Designing a nanobody against a putative addiction module antidote protein

This site on a putative addiction module antidote protein from Hyphomicrobiales mixes two kinds of chemistry. Its helices expose phenylalanines and alanines beside many aspartates and glutamates, so a binder must cover greasy surface without stranding charges away from water. All structures and outcomes here come from computation and have not been verified by measurement.

Target sequence: MTIKTIPYDPADDLTDEQDQVEFLAEAFASGDQKFIAAALGAVARARGMSMIAEKAGVTRPALYKALSEAGDPQLSTLLGVVHALGLRLAVEPLAHSAE

Starting nanobody: QVQLQESGGGLVQPGGSLRLSCAASGLPFGFFTMSWVRQAPGEGREWVSSISFRGFQTWYADSVKGRFTIARDNVKNTLYLLMDSLKSDDTAVYYCAKVKGVRPRGEFDYWGQGTQVTVSS

Predicted structure:
Amino acid sequence: MTIKTIPYDPADDLTDEQDQVEFLAEAFASGDQKFIAAALGAVARARGMSMIAEKAGVTRPALYKALSEAGDPQLSTLLGVVHALGLRLAVEPLAHSAE
Amino acid sequence: QVQLQESGGGLVQPGGSLRLSCAASGLPFGFFTMSWVRQAPGEGREWVSSISFRGFQTWYADSVKGRFTIARDNVKNTLYLLMDSLKSDDTAVYYCAKVKGVRPRGEFDYWGQGTQVTVSS
Repeated sequence: MTIKTIPYDPADDLTDEQDQVEFLAEAFASGDQKFIAAALGAVARARGMSMIAEKAGVTRPALYKALSEAGDPQLSTLLGVVHALGLRLAVEPLAHSAE
Repeated sequence: QVQLQESGGGLVQPGGSLRLSCAASGLPFGFFTMSWVRQAPGEGREWVSSISFRGFQTWYADSVKGRFTIARDNVKNTLYLLMDSLKSDDTAVYYCAKVKGVRPRGEFDYWGQGTQVTVSS
């Protein structure tokens, strides 16, 4: 008898909206493009990919591709997704004392 | 399937240092908030420290602040706890645990088997 493992999807941990915000904040702070795309994808799946795609003005297939680990979303797509999630991007100076 | 395996425990004198490790497998480690939790003999489990999944945020119990440092290596899928200035009160089994969700609110999905730390003269 083969014991099956169920692939873990980070979206399954992202049912609380505050957790979604903290997850994205950490991902964006990393500066890692592929990780940011994947993190947005996880939150979009948790909220509903069809709804996010509609609000962002893209098709579902395009959104899935853009927000994959291999994806490289255009700036317009990234901003559209962030807005669809009810969020906005801001910039802050890097922490001075950690240097 | 999911495995968290602690190591690095041992016997140390008061004021000594230890480094604990937790090897993770079966999970996308780089997406998880991780914690160290300890349990002294005859006592309940006590949260020690947590670290966000990219390591930009760390949290410590007041009892260990300034003495313990949590760290992670997402390439090696390994969580660490650097313990300095150890006291007898730090004697416990130390567990690594995966935080349920993102924010460390005292709920954990997966636990390791634990590693014993004993601080005695």

Numbering is sequential along each chain, not by an antibody scheme. Edited residues always belong to the binder, whose binding loops are CDR1, CDR2 and CDR3. Each step is made on, and compared with, the best design so far.

What does Phe31→Leu + Ser52→Asp + Gly101→Ala, one edit per loop, do? It is computed to be unfavorable, with no reliable bound arrangement. Phe31 originally rests against target Pro10, Phe23 and Phe35, Ser52 hydrogen-bonds to target Glu26, and Gly101 makes a backbone hydrogen bond with target Asp13. Losing the ring or placing an acid beside Glu26 could each cost.

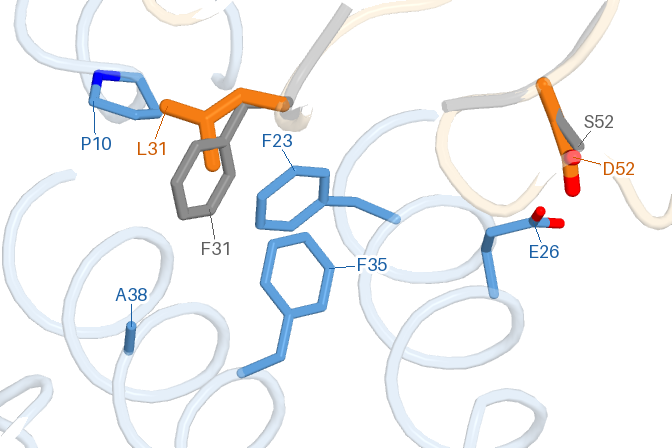
Phe31→Leu + Ser52→Asp overlaid on the earlier pose near target Phe23, Glu26 and Phe35, with old side chains gray, new ones orange and target residues blue. Dashes in these pictures mark polar contacts in a single prediction; the description keeps to bonds found in a majority of the models.

How does Ser52→Arg + Phe56→Asp in CDR2 fare? It comes out behind in the prediction and cannot be placed with confidence. Arginine may crowd the spot where serine meets target Glu26, while aspartate replaces a ring lying over target Glu26, Ala29 and Ser30.

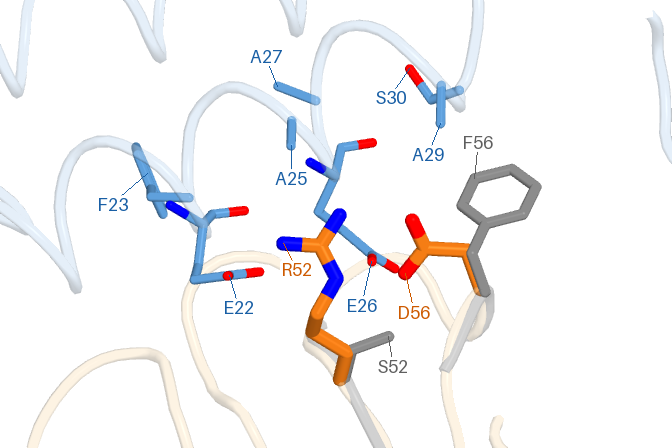
Ser52→Arg + Phe56→Asp overlaid near target Glu26, Ala29 and Ser30.

What follows from Phe31→Asn + Phe32→His in CDR1? Predicted affinity falls, and the binding geometry becomes uncertain. Phe31 covers the target's nonpolar patch and Phe32 touches target Tyr8, so more polar replacements probably bury these surfaces less well.

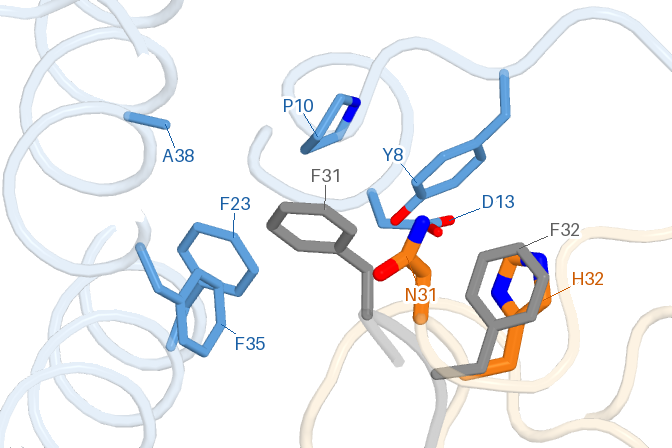
Phe31→Asn + Phe32→His near target Tyr8, Phe23 and Phe35.

What about Gly55→Tyr + Lys98→Pro, in CDR2 and CDR3? The pair is predicted to be harmful, leaving no trustworthy pose. Gly55 has a backbone hydrogen bond with target Glu26, and Lys98 a salt bridge with target Asp13. Proline removes that positive charge, and either edit might distort its loop.

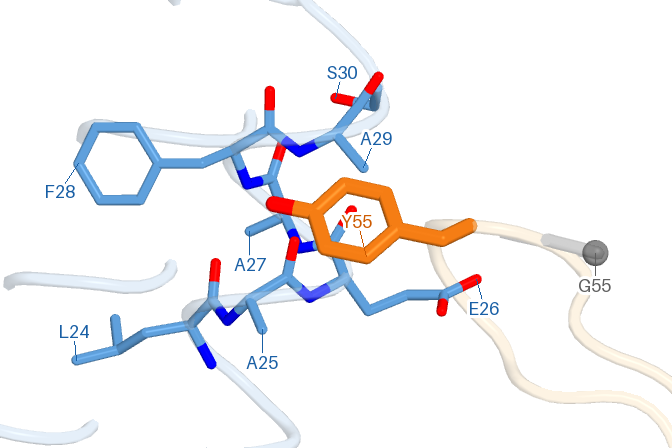
Gly55→Tyr overlaid near target Glu26 and Ala29.

How does Pro28→Met + Gly30→Tyr in CDR1 compare? Predicted affinity is about unchanged, so the starting design stays. Tyr30 leans on target Phe35, which glycine only grazes, but Met28 loosens proline's contact with target Tyr8. Gain and loss may cancel.

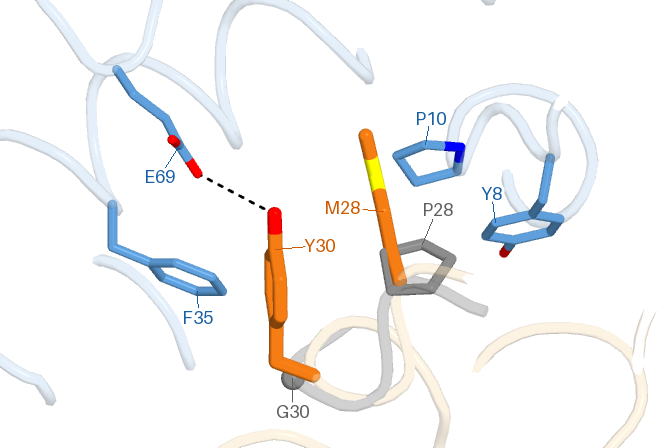
Pro28→Met + Gly30→Tyr near target Tyr8 and Phe35.

What happens with Phe31→Trp + Arg54→Thr, in CDR1 and CDR2? Predicted affinity rises, and both edits carry forward. Trp31 keeps phenylalanine's contacts and also reaches target Ala38, Ala39 and Ala42. Thr54 hydrogen-bonds to target Glu26 but gives up arginine's salt bridge with target Asp32, and binder Gly55 and Phe56 lose their backbone bonds to Glu26. The larger ring's coverage plausibly outweighs those losses.

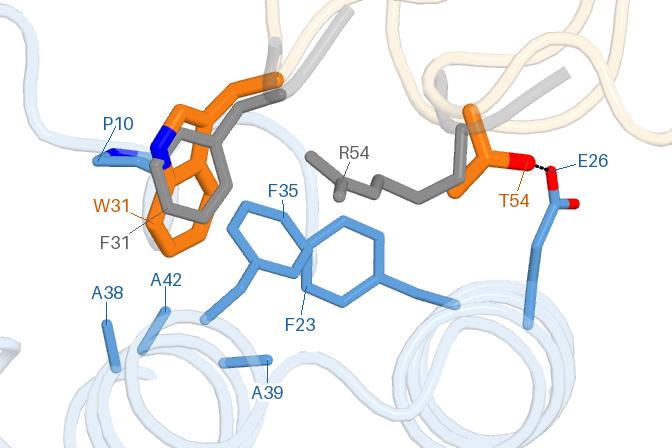
Phe31→Trp + Arg54→Thr near target Glu26, Phe35, Ala38 and Ala39.

Where does Gly30→Leu + Arg103→Gln, in CDR1 and CDR3, land? It comes out far behind in the prediction, without a dependable pose. Gly30 hardly meets the target, whereas Arg103 pairs with target Asp16 and Asp19 and lies along Gln18 and Glu22. Glutamine may replace those contacts poorly, though leucine's bulk could also matter.

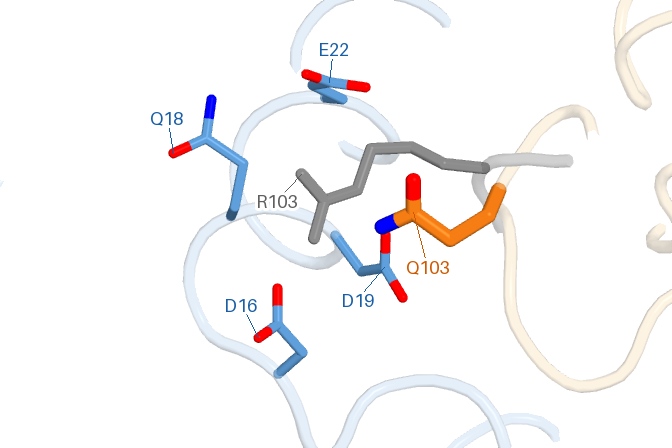
Arg103→Gln overlaid near target Asp16 and Asp19.

What is the effect of Trp31→Tyr + Phe56→Asp? It is computed to be strongly unfavorable, and the new contacts are uncertain. Tyrosine offers the target's nonpolar patch a smaller ring with a hydroxyl, and aspartate puts an acid near target Glu26. The two effects cannot be separated.

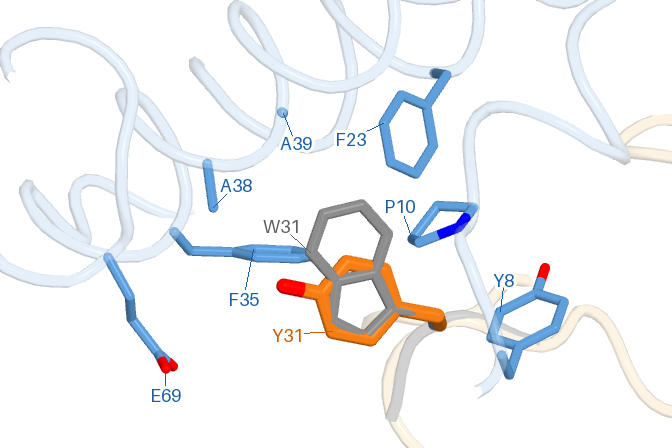
Trp31→Tyr near target Phe23, Phe35 and Ala38.

How does Trp31→Phe + Phe56→Asn + Gln57→Arg turn out? Predicted affinity falls sharply, and no convincing complex emerges. The edits remove tryptophan's reach to the target alanines, the ring over target Ala29 and Ser30, and glutamine's hydrogen bond to target Glu26. Reduced coverage in two loops is a possible cause.

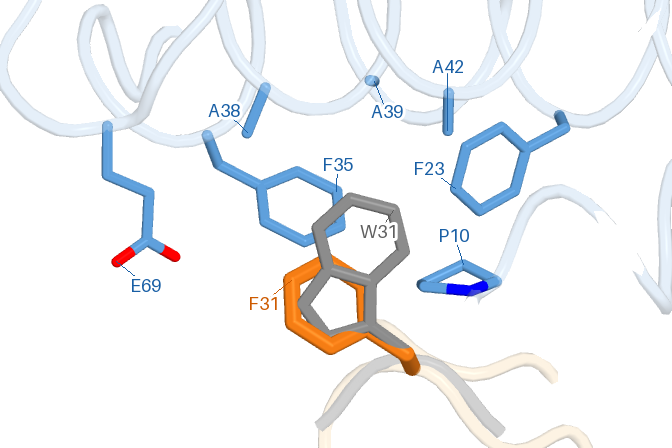
Trp31→Phe overlaid near target Phe35, Ala38, Ala39 and Ala42.

What does Ser52→Leu + Phe53→Leu + Thr54→Gly do in CDR2? It is predicted to be very harmful. Positions 52 and 54 lose their hydrogen bonds to target Glu26, and Leu53 retains target Phe23 and Glu26 but no longer reaches Ala27 or Phe35. With Leu52 against it, the glutamate is probably covered yet short of polar partners.

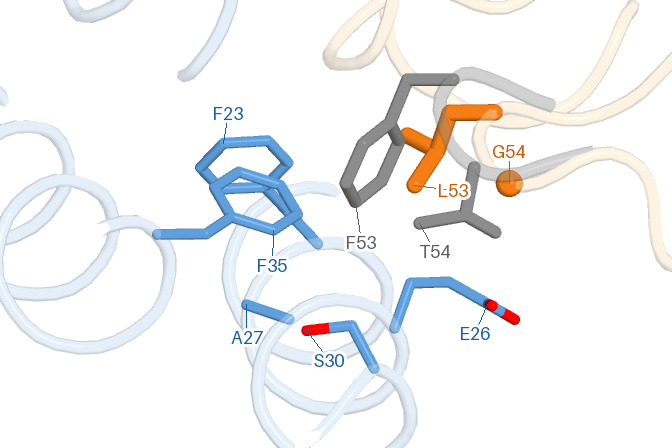
Phe53→Leu + Thr54→Gly near target Phe23, Glu26 and Phe35.

And Trp31→Glu + Phe53→Glu? This pair is computed to be highly unfavorable, with no credible placement. Both original rings press against target Phe23 and Phe35. Burying carboxylates there, on an already acidic target, is likely to be costly.

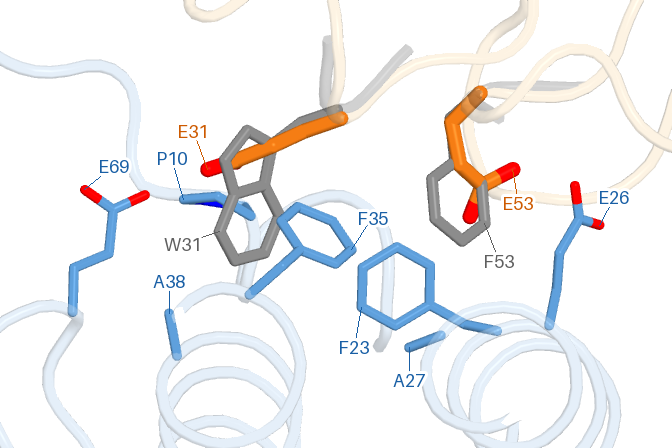
Trp31→Glu + Phe53→Glu overlaid near target Phe23 and Phe35.

What comes of Phe32→Val + Thr54→Ile + Arg103→Ile? It comes out ahead in the prediction and becomes the best design so far. Val32 still touches target Tyr8. Ile54 adds contact with target Ala29, Ser30 and Phe35, and binder Gly55 and Phe56 regain backbone bonds to target Glu26. Ile103 loses the salt bridges but stays against target Gln18 and Glu22. A better seated CDR2 may explain the gain.

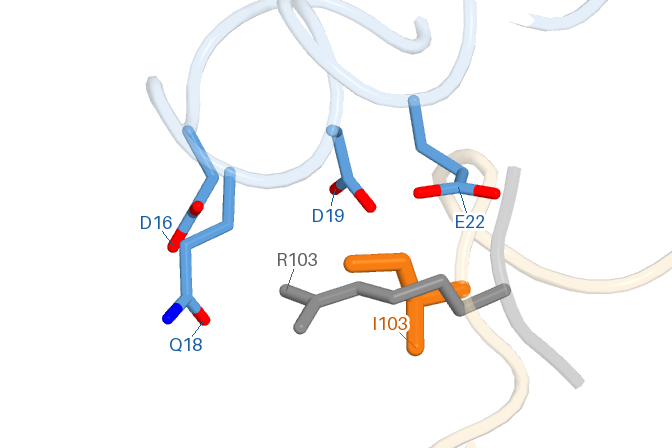
Arg103→Ile near target Gln18, Asp19 and Glu22.

How does Trp31→His + Arg105→Lys, in CDR1 and CDR3, fare? Predicted affinity falls steeply, and the pose is unresolved. Histidine is smaller and more polar than the tryptophan on the target's nonpolar patch. Lysine keeps the charge but may not reproduce arginine's bridges to both target Asp16 and Asp19.

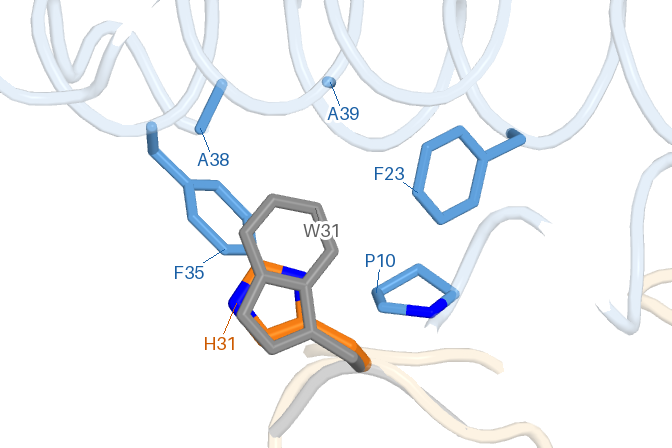
Trp31→His overlaid near target Pro10, Phe23 and Phe35.

What results from Ile54→Thr + Ile103→Arg? The variant comes out far behind in the prediction. Arg103 gains salt bridges with target Asp19 and Glu22, but Thr54 loses isoleucine's contact with target Ala29 and Ser30, and binder Gly55 loses its backbone bond to target Glu26. A looser CDR2 seems the likelier cause.

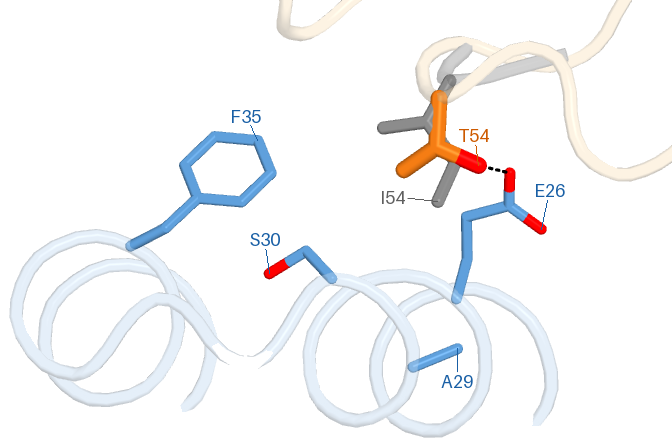
Ile54→Thr near target Glu26, Ala29 and Ser30.

What about Val32→Glu + Asp109→Ser, in CDR1 and CDR3? The combination is predicted to be harmful. Serine removes a like charge near target Asp13, but Glu32 gives up valine's contact with target Tyr8, and neither new residue holds a steady contact. The lost nonpolar contact may outweigh any electrostatic relief.

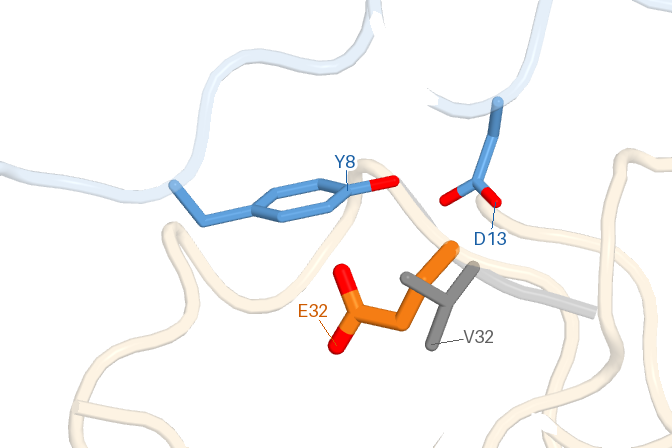
Val32→Glu near target Tyr8 and Asp13.

Where does Ile54→Arg + Ile103→Arg land? It is computed to be favorable, and both edits are kept. Arg54 trades contact with target Ala29 and Ser30 for a salt bridge with target Asp32. Arg103 bridges to target Asp16 and Asp19 and hydrogen-bonds to Gln18. This variant differs from Ile54→Thr + Ile103→Arg only at position 54, which isolates arginine's advantage over threonine here, plausibly from reaching Asp32 while preserving the loop's backbone bonds.

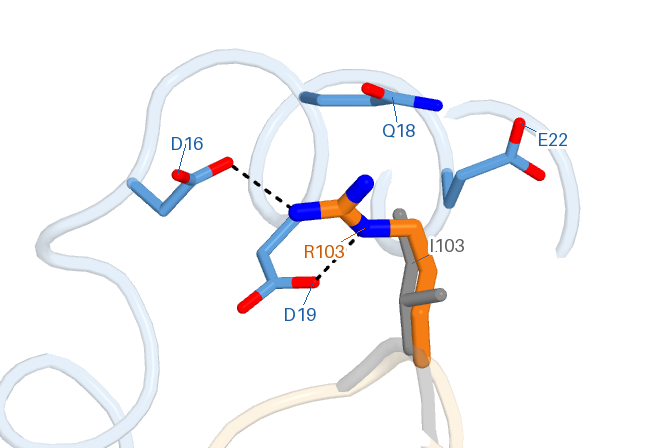
Ile103→Arg near target Asp16, Gln18 and Asp19.

What does Trp31→Met + Val102→Phe, in CDR1 and CDR3, bring? Predicted affinity falls a long way. Met31 keeps target Pro10, Phe23 and Phe35 but misses Ala38 and Ala39. Phe102 adds target Glu22 and Glu26 to valine's contacts, while binder Arg105 loses its bridge to target Asp16. Thinner coverage of the patch and a disturbed CDR3 could both contribute.

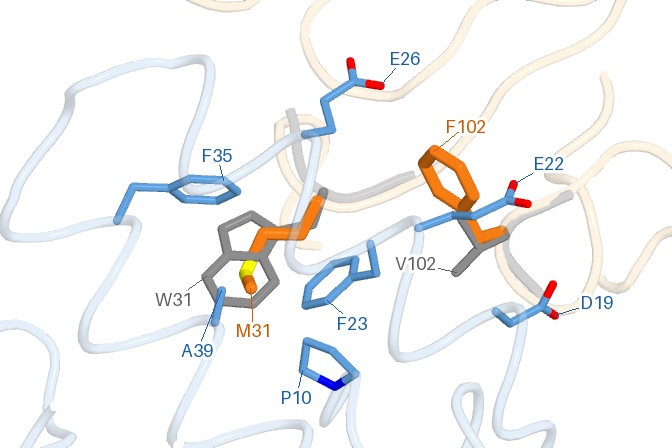
Trp31→Met + Val102→Phe near target Glu22, Phe23 and Phe35.

How does Arg54→Met + Arg103→Asn compare? It is computed to be strongly unfavorable. Both positions keep their backbone hydrogen bonds, but their salt bridges with target Asp32, Asp16 and Asp19 vanish, as do their contacts with target Phe35 and Gln18. Unlike the isoleucines, these neutral residues seem to offer too little packing in exchange for the charge.

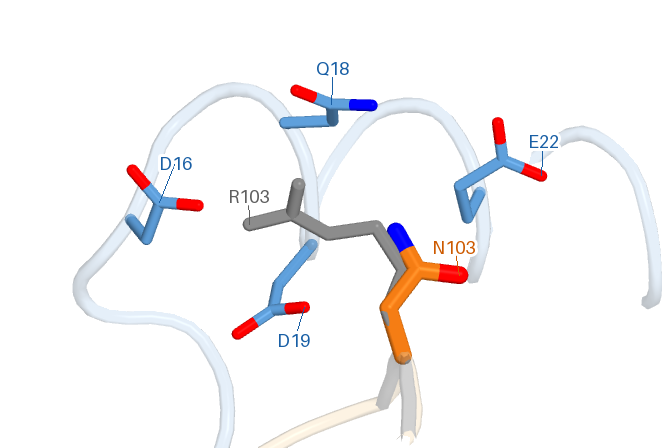
Arg103→Asn near target Asp16, Gln18 and Asp19.

What happens with Phe56→Glu + Gln57→Arg in CDR2? The pair is predicted to be harmless but no improvement, and is not kept. Glu56 retains the backbone bond with target Glu26 while losing Ala29 and Ser30. Arg57 turns a glancing contact with target Glu22 into a salt bridge, which may compensate.

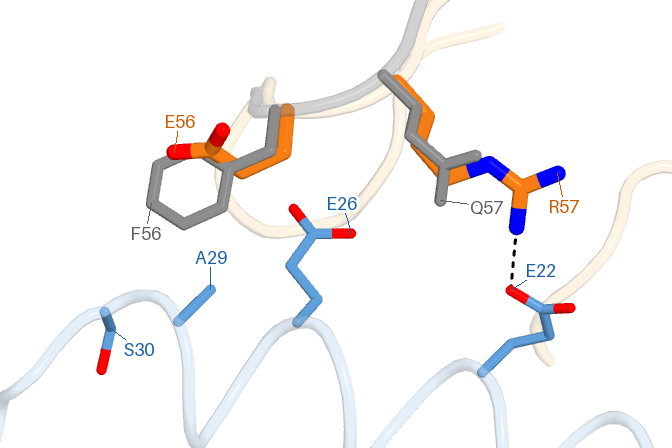
Phe56→Glu + Gln57→Arg near target Glu22, Glu26 and Ser30.

The best design overall emerges from the Ile54→Arg + Ile103→Arg step. It differs from the start only by Phe31→Trp + Phe32→Val and comes out far ahead of it in the prediction, with a confidently modelled interface.

Final sequence: QVQLQESGGGLVQPGGSLRLSCAASGLPFGWVTMSWVRQAPGEGREWVSSISFRGFQTWYADSVKGRFTIARDNVKNTLYLLMDSLKSDDTAVYYCAKVKGVRPRGEFDYWGQGTQVTVSS

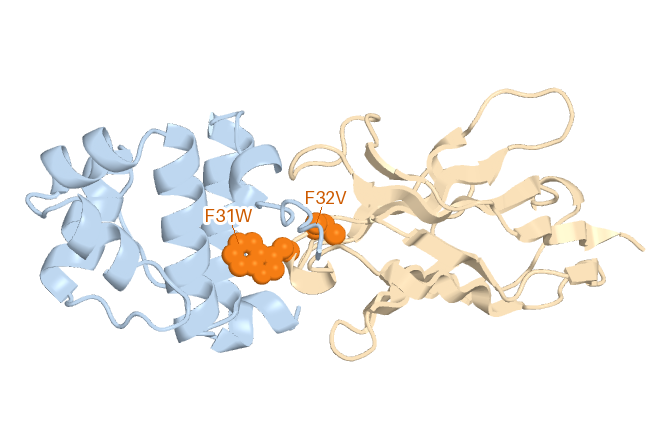
The final complex, with the target pale blue, the binder pale orange and side chains that differ from the start as orange spheres.

The predictions favor an aromatic core bordered by positive charge. Binder Trp31 and Phe53 cover target Phe23 and Phe35, with tryptophan extending to Ala38 and Ala39, although no step changes either alone. Nonpolar residues at binder positions 28 and 32 meet target Tyr8. Target Glu26 is best served by a small hydrogen-bonding residue at binder position 52 and backbone bonds along 54 to 56. Binder Arg54 pairs with target Asp32, Lys98 with target Asp13, and Arg103 and Arg105 with target Asp16 and Asp19. Isoleucines at 54 and 103 are a workable second choice, and positions 28, 30, 56 and 57 tolerate some paired edits. The predictions disfavor combinations that shrink or charge the core rings, crowd positions 52 or 102, strip Glu26 of its partners, or surrender salt bridges without good packing in return.